Replacements in a nanobody against a horseshoe crab DPF motif domain protein

The target is cysteine-rich DPF motif domain-containing protein 1-like isoform X1 from Limulus polyphemus, possibly one domain of it: MEQATGDENNDENCCRKFTCYMCGMTETFHYFGKRPPFLKSILFLEDVYLAKDPFSPAGEGIFLLLGGHCSLCKNIVCQAEECSIYFSKRFCLSCAKDNSLQFPPELRKAIKMSST
The binder is a nanobody, starting from this sequence: QVQLQESGGGLVQAGGSLRLSCAASGRTFSIHAMGWFRKAPGKEREFVAAISLFDGRTYYADSVKGRFAFSRDNAKNTVYLQMNSLKPEDTAVYYCVAYNGNFINYDNDNAFAYWGQGTQVTVSS

Structure prediction before any mutation:
């Protein structure tokens, strides 16, 4: 049986859900990548999840950065300082702590202070 | 806080070359890309070039592609802009910028970057 019978877009659990591995924050995302066609002046240095700003007028193109992938464990993490750090690549805070000696000393302090 | 110091500007004849330098100091561990904007009299600031400090990829405005080359030395806190085949329309104050986020922004009103004080480049015909 190759027939699909489910509701395609009325279901909140479709493939467009962003859930942070560290804090559980869940949002619908509308774009994943580096070069969103609706943000012509922006080039992301990592693949990012973007969500439509719910307070923007339709068609205005304002989007919120949700987060990305940890470069080590590959889990989805939000951009909150308690959940991930961006240094060349994105690292969840758990992987950053486990590999703290590979970070500059200034960043090691921030990684430690962001625990809990 | 990040401080940027530009150097290498000056007066040059059309067809000539200049090399701009930008040295970053302060909390530079947070800088992921650097770039150049320029402001000519009577015009808005415009994007010129940017470099990712970790993978070395470079990005250029169409007006300077093939003539300008962006690079960094082994000290990651200093970048260079080699400007060749200069034209009178390249005359401007050139500003170094540093980006501390996960993106480069091409807009002229860039609130997400640290700015230098600028260096004058004048290309005479």
């Amino acid at each position: 049986m190759e027939q699909a019978t489910g509701d395609e877009n009325n279901d909140e659990n479709c493939c467009r859900k962003f859930t942070c591995y560290m804090c559980g924050m869940t949002e619908t995302f509308h774009y994943f990548g580096k070069r969103p066609p609706f943000l012509k002046s922006i080039l992301f240095l990592e693949d990012v999840y973007l969500a439509k700003d719910p307070f923007s007028p339709a068609g205005e193109g304002i989007f919120l950065l949700l987060g990305g992938h940890c470069s080590l464990c590959k889990n989805i993490v939000c951009q909150a300082e308690e959940c991930s750090i961006y240094f060349s690549k994105r690292f969840c805070l758990s992987c950053a702590k486990d590999n703290s000696l590979q970070f500059p000393p200034e960043l090691r302090k921030a990684i430690k202070m962001s625990s809990t | 806080q990040v401080q940027l110091q530009e150097s290498g500007g000056g007066l040059v004849q059309a067809g000539g070359s200049l090399r701009l330098s930008c040295a970053a100091s302060g909390r530079t561990f947070s800088i992921h890309a650097m770039g150049w904007f320029r402001k000519a009299p009577g015009k808005e600031r415009e994007f010129v070039a940017a470099i990712s400090l970790f993978d070395g990829r470079t990005y250029y405005a169409d007006s300077v592609k093939g003539r300008f080359a962006f690079s960094r030395d082994n000290a990651k806190n200093t970048v260079y802009l080699q400007m060749n085949s200069l034209k009178p329309e390249d005359t401007a104050v050139y500003y170094c910028v540093a980006y501390n986020g996960n993106f480069i922004n091409y807009d002229n009103d860039n609130a997400f970057a640290y700015w230098g004080q600028g260096t004058q480049v004048t290309v005479s015909s």

Every structure and every binding outcome described here is a computed prediction; nothing has been measured. Numbering runs sequentially along each chain, so it does not follow antibody schemes.

The site centers on a target strand, Ile42 to Phe44, and the loop residues beside it, Ser41, Leu45 and Glu46. The binder's CDR3 lies along this stretch, with backbone hydrogen bonds to Ser41, Leu43 and Leu45. CDR1 reaches the target's Tyr86 and Phe87, and its Phe29 covers Pro104, Glu106 and Leu107. CDR2 adds Tyr59 against Leu43 and Phe54 against Ser88.

The first design carries His32Tyr/Ser52Tyr/Phe54Gly/Gly101Ser. His32 packs against the target's Tyr86 and Phe87, and Phe54 against Ser88, while Ser52 and Gly101 only graze Leu45. Status: predicted affinity is much diminished versus the starting design, which remains the incumbent. The model finds no reliable placement; added bulk at 32 and 52 may crowd the interface, though four changes together hide the cause.

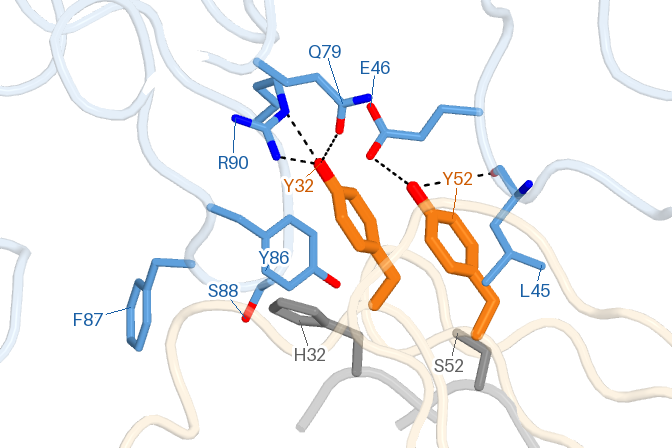
His32Tyr and Ser52Tyr near target Tyr86, Phe87 and Leu45; old side chains gray, new ones orange, target residues blue. In every panel, a dashed line is a polar contact in that particular model; the text follows the consensus of the predictions, so the two can differ.

Next comes Phe29Leu/His32Thr, both in CDR1. Phe29 covers the target's Pro104, Glu106 and Leu107; His32 sits on Tyr86 and Phe87. This variant is predicted to behave as a compromised binder, and the incumbent stands. Its pose is unreliable. Both new side chains are smaller and lack a ring, so they probably cover less of the target.

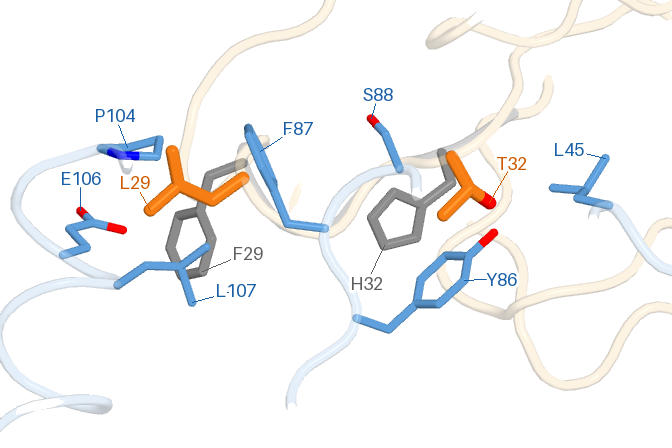
Phe29Leu and His32Thr, with target Pro104, Leu107, Tyr86 and Phe87.

His32Asn/Asn102Asp/Tyr106Leu/Asp107Tyr alters CDR1 and much of CDR3. Asn102 hydrogen-bonds to the target's Glu46 and packs on Tyr86; Tyr106 and Asp107 both meet Ser41. The takeaway is that binding is predicted to deteriorate badly, so nothing is carried forward. No dependable pose emerges. Aspartate at 102 would put a second negative charge beside Glu46, a likely source of repulsion.

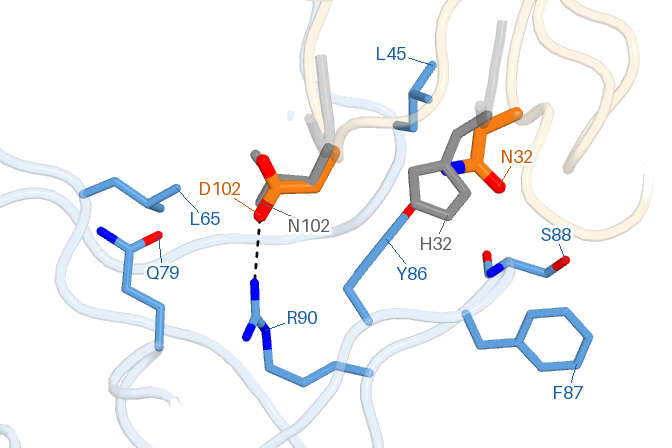
Asn102Asp and His32Asn near target Glu46-side residues Leu45, Leu65 and Tyr86.

His32Asn returns with Asp109Ala, a CDR3 position without steady target contact. Status: predicted affinity is about level with the incumbent, which is kept. Asn32 still packs on the target's Tyr86 and gives up Phe87, but its side chain hydrogen-bonds to the backbone of Ser88. That polar contact may offset the lost packing.

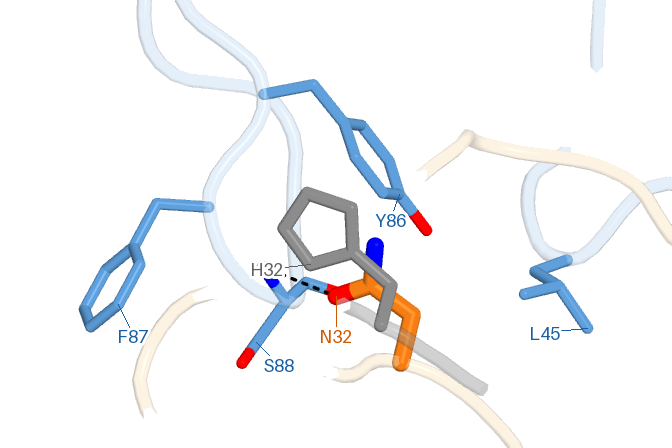
His32Asn beside target Tyr86, Phe87 and Ser88.

Phe54Gly/Phe103Glu removes two aromatic rings, one over the target's Ser88 in CDR2, the other against Ile42 and Phe44 in CDR3. This variant is predicted to be an improved binder and becomes the incumbent, carrying both replacements. Glu103 still packs on Ile42 and Phe44, Gly54 merely grazes Ser88, and Ala33 and Ile104 gain packing on Leu45 and Leu43. Asn105 loses its packing on Ile42. The contacts do not show which replacement helps.

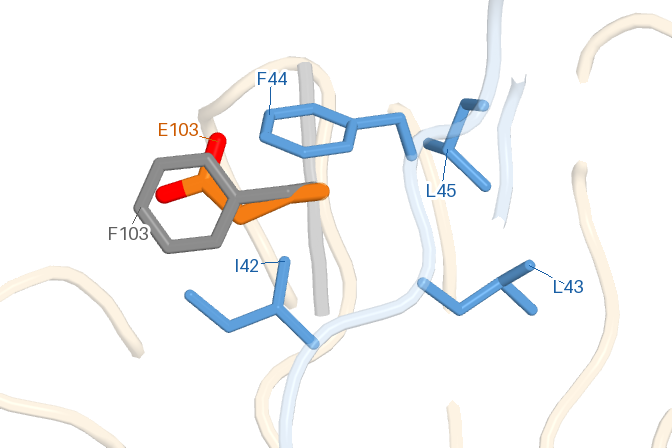
Phe103Glu alongside target Ile42 and Phe44.

Ala33Leu/Asn105Arg enlarges a CDR1 residue that packs on the target's Leu45 and a CDR3 residue that lightly touches Ser41 and Ile42. The takeaway is a large predicted loss of binding; the incumbent stays. The modelled pose is not trustworthy. Both side chains grow considerably, so crowding is a plausible cause.

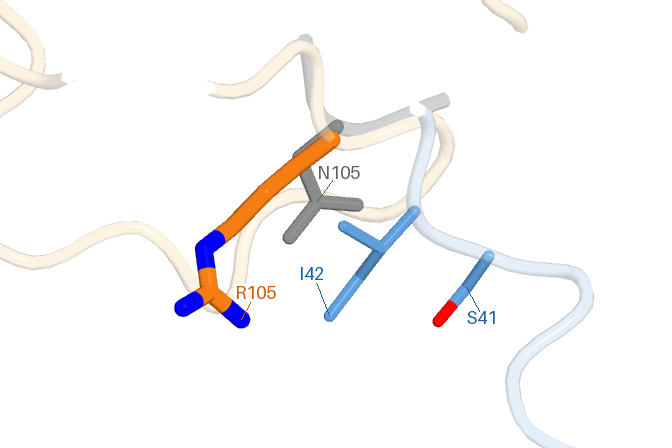
Asn105Arg near target Ser41 and Ile42.

His32Met/Tyr59Leu follows. In the incumbent, His32 packs on the target's Tyr86 and Phe87 and hydrogen-bonds to the Ser88 backbone, while Tyr59 packs on Leu43. Status: predicted affinity falls far below the incumbent, which is retained. Met32 and Leu59 keep the packing, but methionine makes no hydrogen bond to Ser88, and that missing polar contact may contribute.

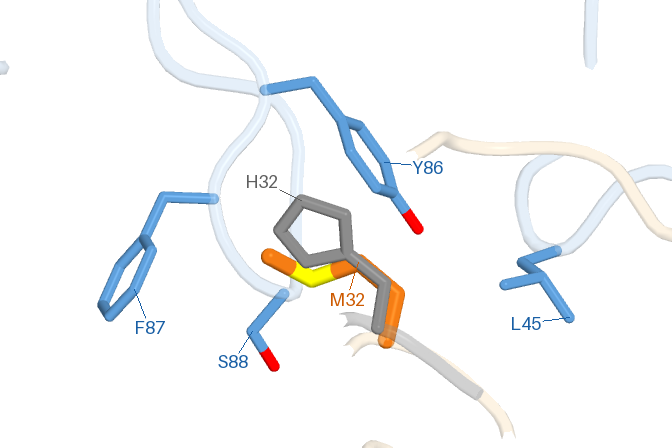
His32Met near target Tyr86, Phe87 and Ser88.

Asn102Ile/Tyr106Lys changes two CDR3 anchors. Asn102 hydrogen-bonds to the target's Glu46 and packs on Glu46 and Tyr86; Tyr106 packs on Arg35 and Ser41 and hydrogen-bonds to Arg35. This variant is predicted to be a severely compromised binder, and the incumbent holds. Its placement is uncertain. Isoleucine's side chain cannot hydrogen-bond to Glu46, which probably leaves that charge poorly served.

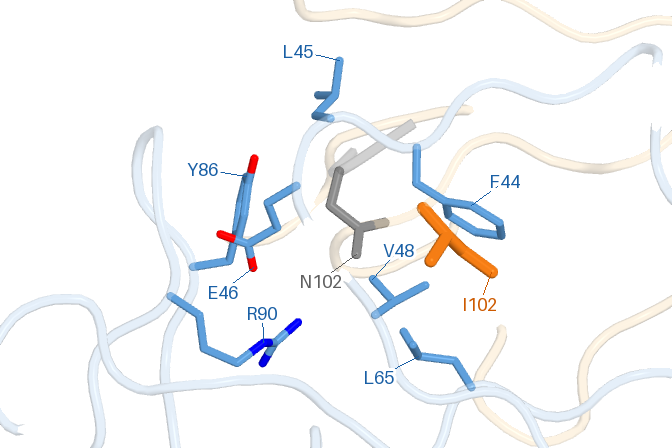
Asn102Ile with target Glu46, Leu65 and Tyr86.

Ser52Trp/Glu103Tyr/Ile104Trp/Asn105His adds rings to CDR2 and CDR3. Ile104 packs on the target's Leu43 and Leu45, Glu103 on Ile42 and Phe44; Ser52 and Asn105 make only light contact. The takeaway is that binding is expected to deteriorate sharply, leaving the incumbent unchanged. No convincing pose results, and so much added bulk may simply not fit.

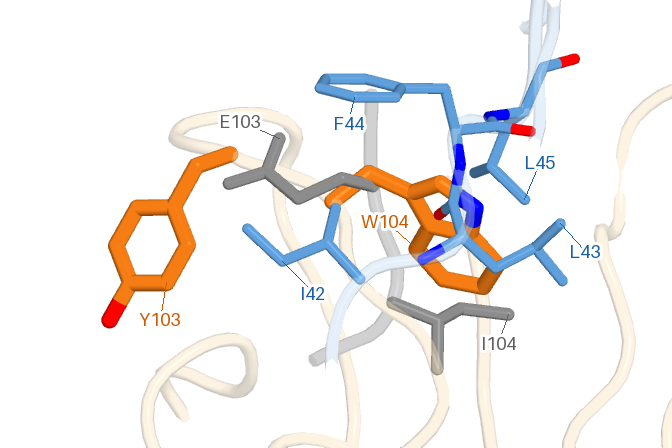
Glu103Tyr and Ile104Trp laid onto the earlier design's pose, near target Ile42, Leu43, Phe44 and Leu45.

Ser52Ala/Tyr59Asn trims CDR2, where Ser52 grazes the target's Leu45 and Tyr59 packs on Leu43. Status: predicted affinity is heavily diminished versus the incumbent, which remains. The pose cannot be relied on. Asparagine is smaller and more polar than tyrosine, so it likely covers Leu43 less well.

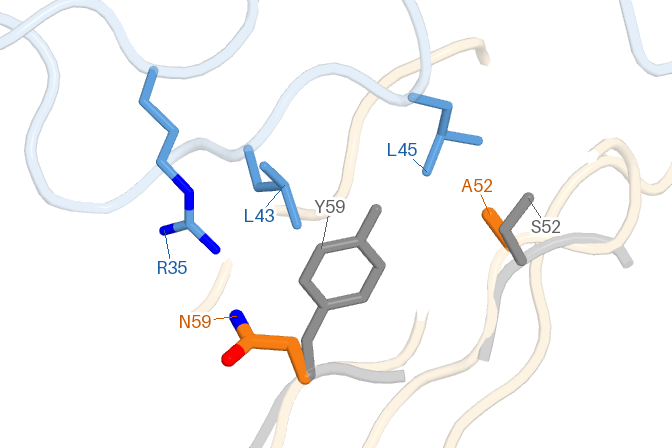
Tyr59Asn and Ser52Ala near target Leu43 and Leu45.

His32Arg/Gly54Ser touches CDR1 and CDR2. His32 has its contacts with the target's Tyr86, Phe87 and the Ser88 backbone; Gly54 only brushes Ser88. This variant is predicted to be a far weaker binder, and the incumbent survives. Again the model yields no firm placement. Arginine brings positive charge towards a region holding the target's Lys89, which may be unfavorable.

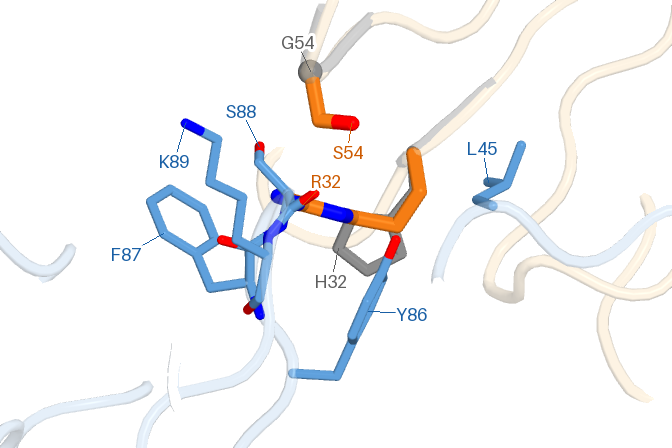
His32Arg and Gly54Ser laid onto the earlier design's pose, near target Tyr86, Phe87, Ser88 and Lys89.

Asn100Pro/Tyr106Thr lies within CDR3. Asn100 has no steady target contact; Tyr106 packs on the target's Arg35 and Ser41, hydrogen-bonds to Arg35, and bonds to Ser41 through its backbone. The takeaway is that binding is predicted to improve, and both replacements are carried forward. Thr106 gives up Arg35 but keeps the backbone bond and adds a side-chain hydrogen bond to the Ser41 backbone. Asn105 now hydrogen-bonds to Ser41 and packs on Ile42. This better polar match at Ser41 may help, though proline's share is unknown.

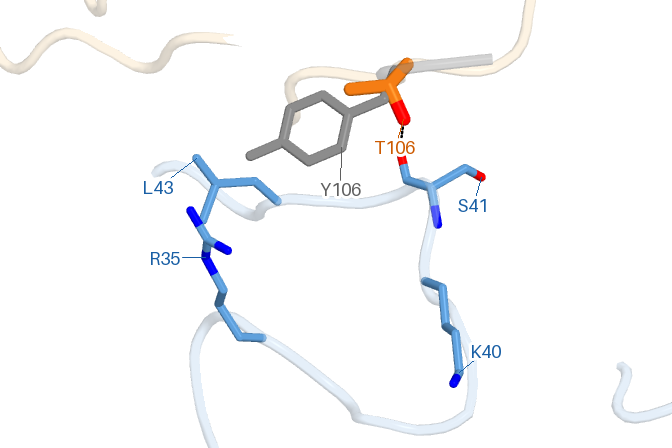
Tyr106Thr near target Arg35 and Ser41.

Asn102Gly/Glu103Leu alters neighbors in CDR3: Asn102 serves the target's Glu46 and Tyr86, and Glu103 lies on Ile42 and Phe44. Status: affinity is predicted to drop below the incumbent, which is kept. Leu103 retains its packing, while Gly102 keeps only the backbone bond to Leu45. Losing the side-chain contacts at 102 is a likely factor.

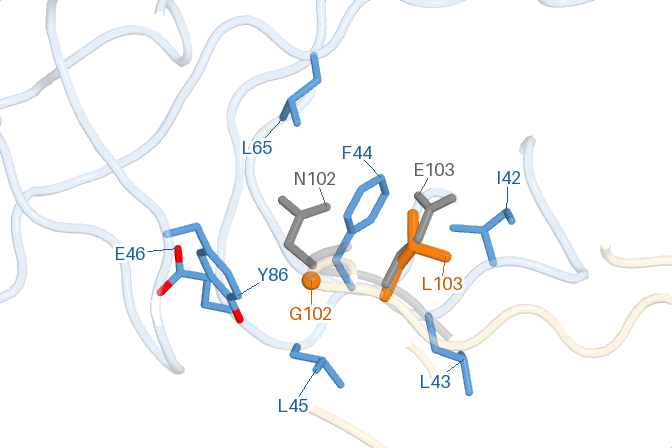
Asn102Gly and Glu103Leu near target Ile42, Phe44, Glu46 and Tyr86.

Gly101Ala/Asn105Glu comes next. Gly101 grazes the target's Leu45 and Tyr86; Asn105 hydrogen-bonds to Ser41 and packs on Ile42. This variant is predicted to be a poorer binder, so the incumbent is unchanged. Glu105 only skims Ser41 and Ile42, and His32 loses its bond to the Ser88 backbone. A charged side chain probably suits Ile42 less well.

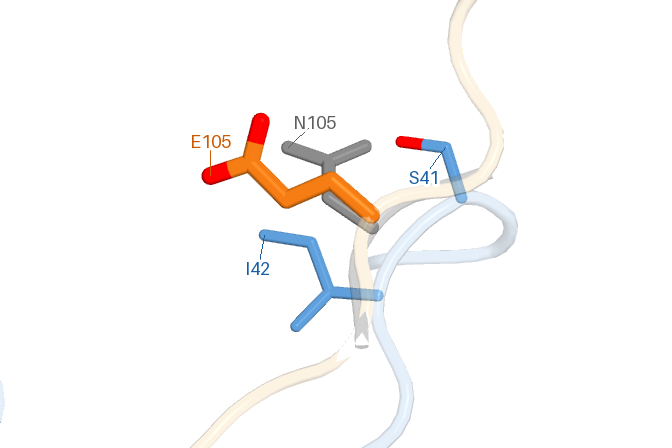
Asn105Glu near target Ser41 and Ile42.

His32Asn/Leu53Trp/Asn108Gly/Ala111Glu spans CDR1, CDR2 and CDR3. His32 contacts the target's Tyr86, Phe87 and Ser88 backbone; the other three positions have no steady target contact. The takeaway is a predicted gain in binding, and all four replacements join the incumbent. Asn32 keeps Tyr86 and the Ser88 bond, Trp53 grazes Ser88, and 108 and 111 still touch nothing steadily. These contacts do not explain the gain.

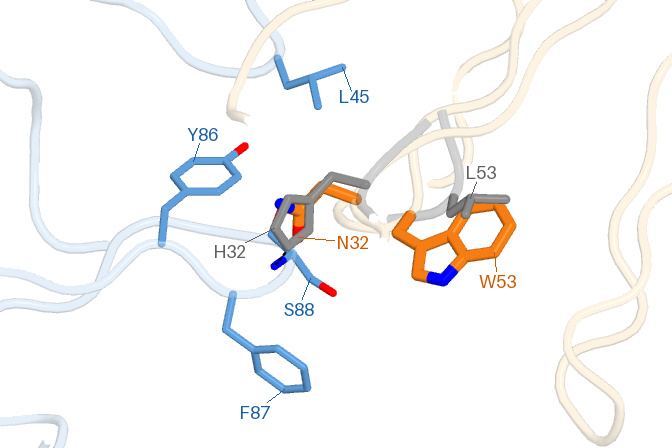
His32Asn and Leu53Trp near target Tyr86, Phe87 and Ser88.

Gly54Gln/Tyr59Phe/Asn102Met/Glu103Leu changes CDR2 and CDR3. Gly54 brushes the target's Ser88 and Lys89, Tyr59 packs on Leu43, Asn102 holds Glu46 and Tyr86, and Glu103 covers Ile42 and Phe44. Status: predicted affinity is greatly diminished versus the incumbent, which stays. Gln54 packs on Lys89 and Met102 on Leu65 and Tyr86, but the Glu46 hydrogen bond is gone and Asn32 loses Tyr86. Methionine's nonpolar side chain is a poor partner for Glu46.

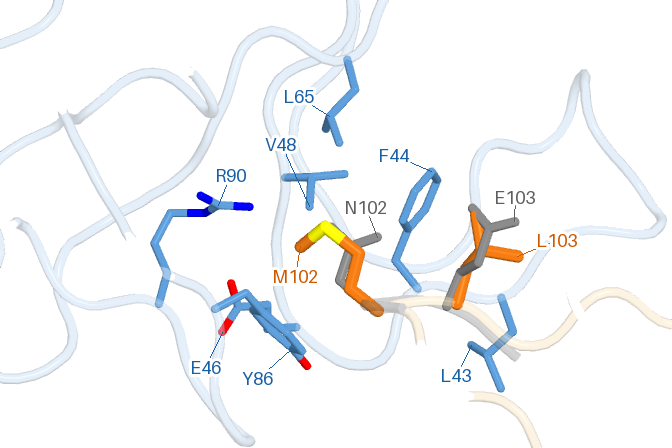
Asn102Met and Glu103Leu near target Phe44, Glu46, Leu65 and Tyr86.

Tyr59Asn/Asn102Gln/Ile104Met/Asp107Tyr replaces residues that meet the target's Leu43, Glu46 with Tyr86, Leu43 with Leu45, and, lightly, Ser41. This variant is predicted to be a weaker binder than the incumbent, which is retained. Asn59 and Gln102 gain hydrogen bonds to Arg35 and Arg90, and Tyr107 packs on Ser41. Yet the bonds from 102 to Glu46 and from Asn105 to Ser41 disappear; the new contacts may not repay those losses.

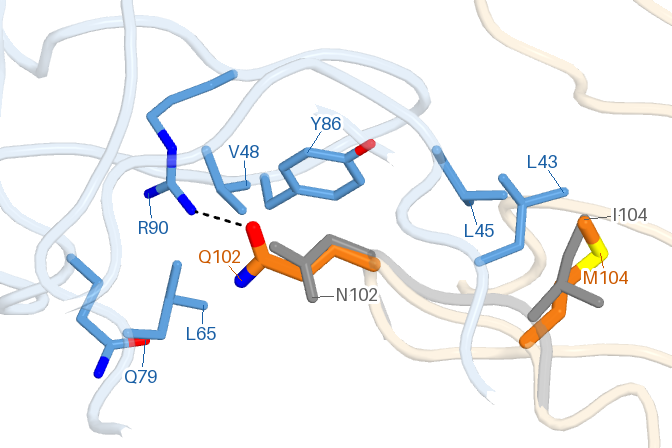
Asn102Gln and Ile104Met near target Leu43, Leu45, Leu65, Tyr86 and Arg90.

Asp55Gly/Asp107Glu changes two acidic residues: Asp55 lightly touches the target's Lys34, and Asp107 grazes Ser41. The takeaway is that binding is predicted to deteriorate greatly, and the incumbent stands. Glu107 packs on Ser41, but the pose shifts and Asn102 loses its bond to Glu46. Removing a negative charge near Lys34 may also cost something.

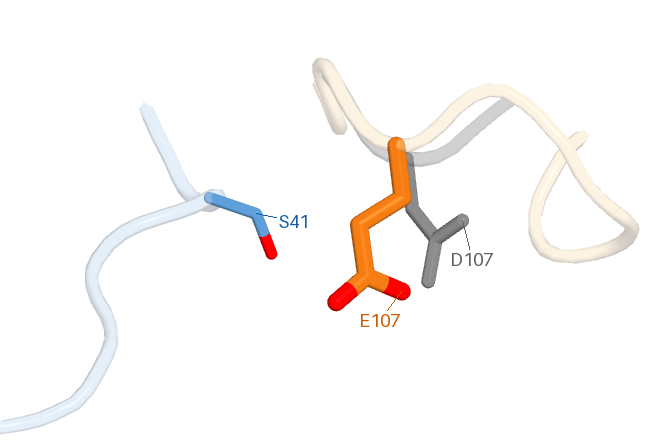
Asp107Glu near target Ser41.

The best design is therefore the start plus His32Asn, Leu53Trp, Phe54Gly, Asn100Pro, Phe103Glu, Tyr106Thr, Asn108Gly and Ala111Glu, and it is predicted to bind far better than the start: QVQLQESGGGLVQAGGSLRLSCAASGRTFSINAMGWFRKAPGKEREFVAAISWGDGRTYYADSVKGRFAFSRDNAKNTVYLQMNSLKPEDTAVYYCVAYPGNEINTDGDNEFAYWGQGTQVTVSS

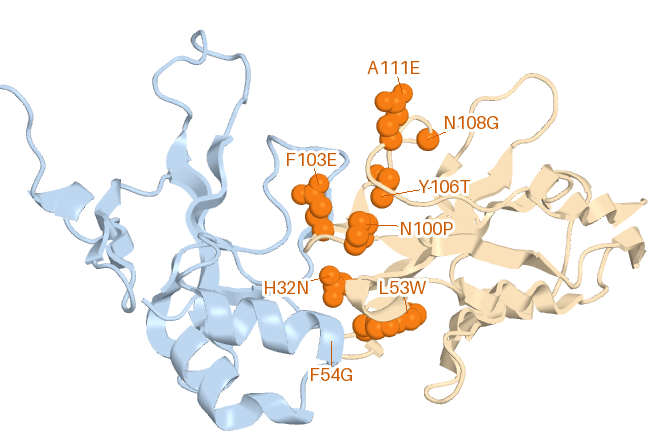
The whole final complex, target pale blue and binder pale orange, with side chains that differ from the start as orange spheres.

What the predictions favor is a CDR3 that keeps its backbone bonds along target residues 41 to 45 while its side chains match what lies beside them. Position 102 wants asparagine, which serves Glu46 and Tyr86 together; every substitute tried there sits in a weaker design, always with other changes. Position 105 also favors asparagine, and 106 a small polar threonine near Ser41. Ile104 suits Leu43 and Leu45. Glutamate at 103 is favored, although its contacts do not say why. In CDR1, Phe29 offers an aromatic cover for Pro104 and Leu107, Ala33 fits Leu45, and 32 needs a side chain that hydrogen-bonds to the Ser88 backbone, as histidine and asparagine do. In CDR2, Tyr59 on Leu43 is best left alone, and glycine at 54 is acceptable. The things to avoid are negative or nonpolar side chains facing Glu46, extra bulk at 33, 52 and 105, and loss of Asp55 near Lys34. Arg57 lies close to Lys34 with like charge and was never varied, so it remains an open question. Most replacements were tested in combination, so these preferences are leads rather than settled rules.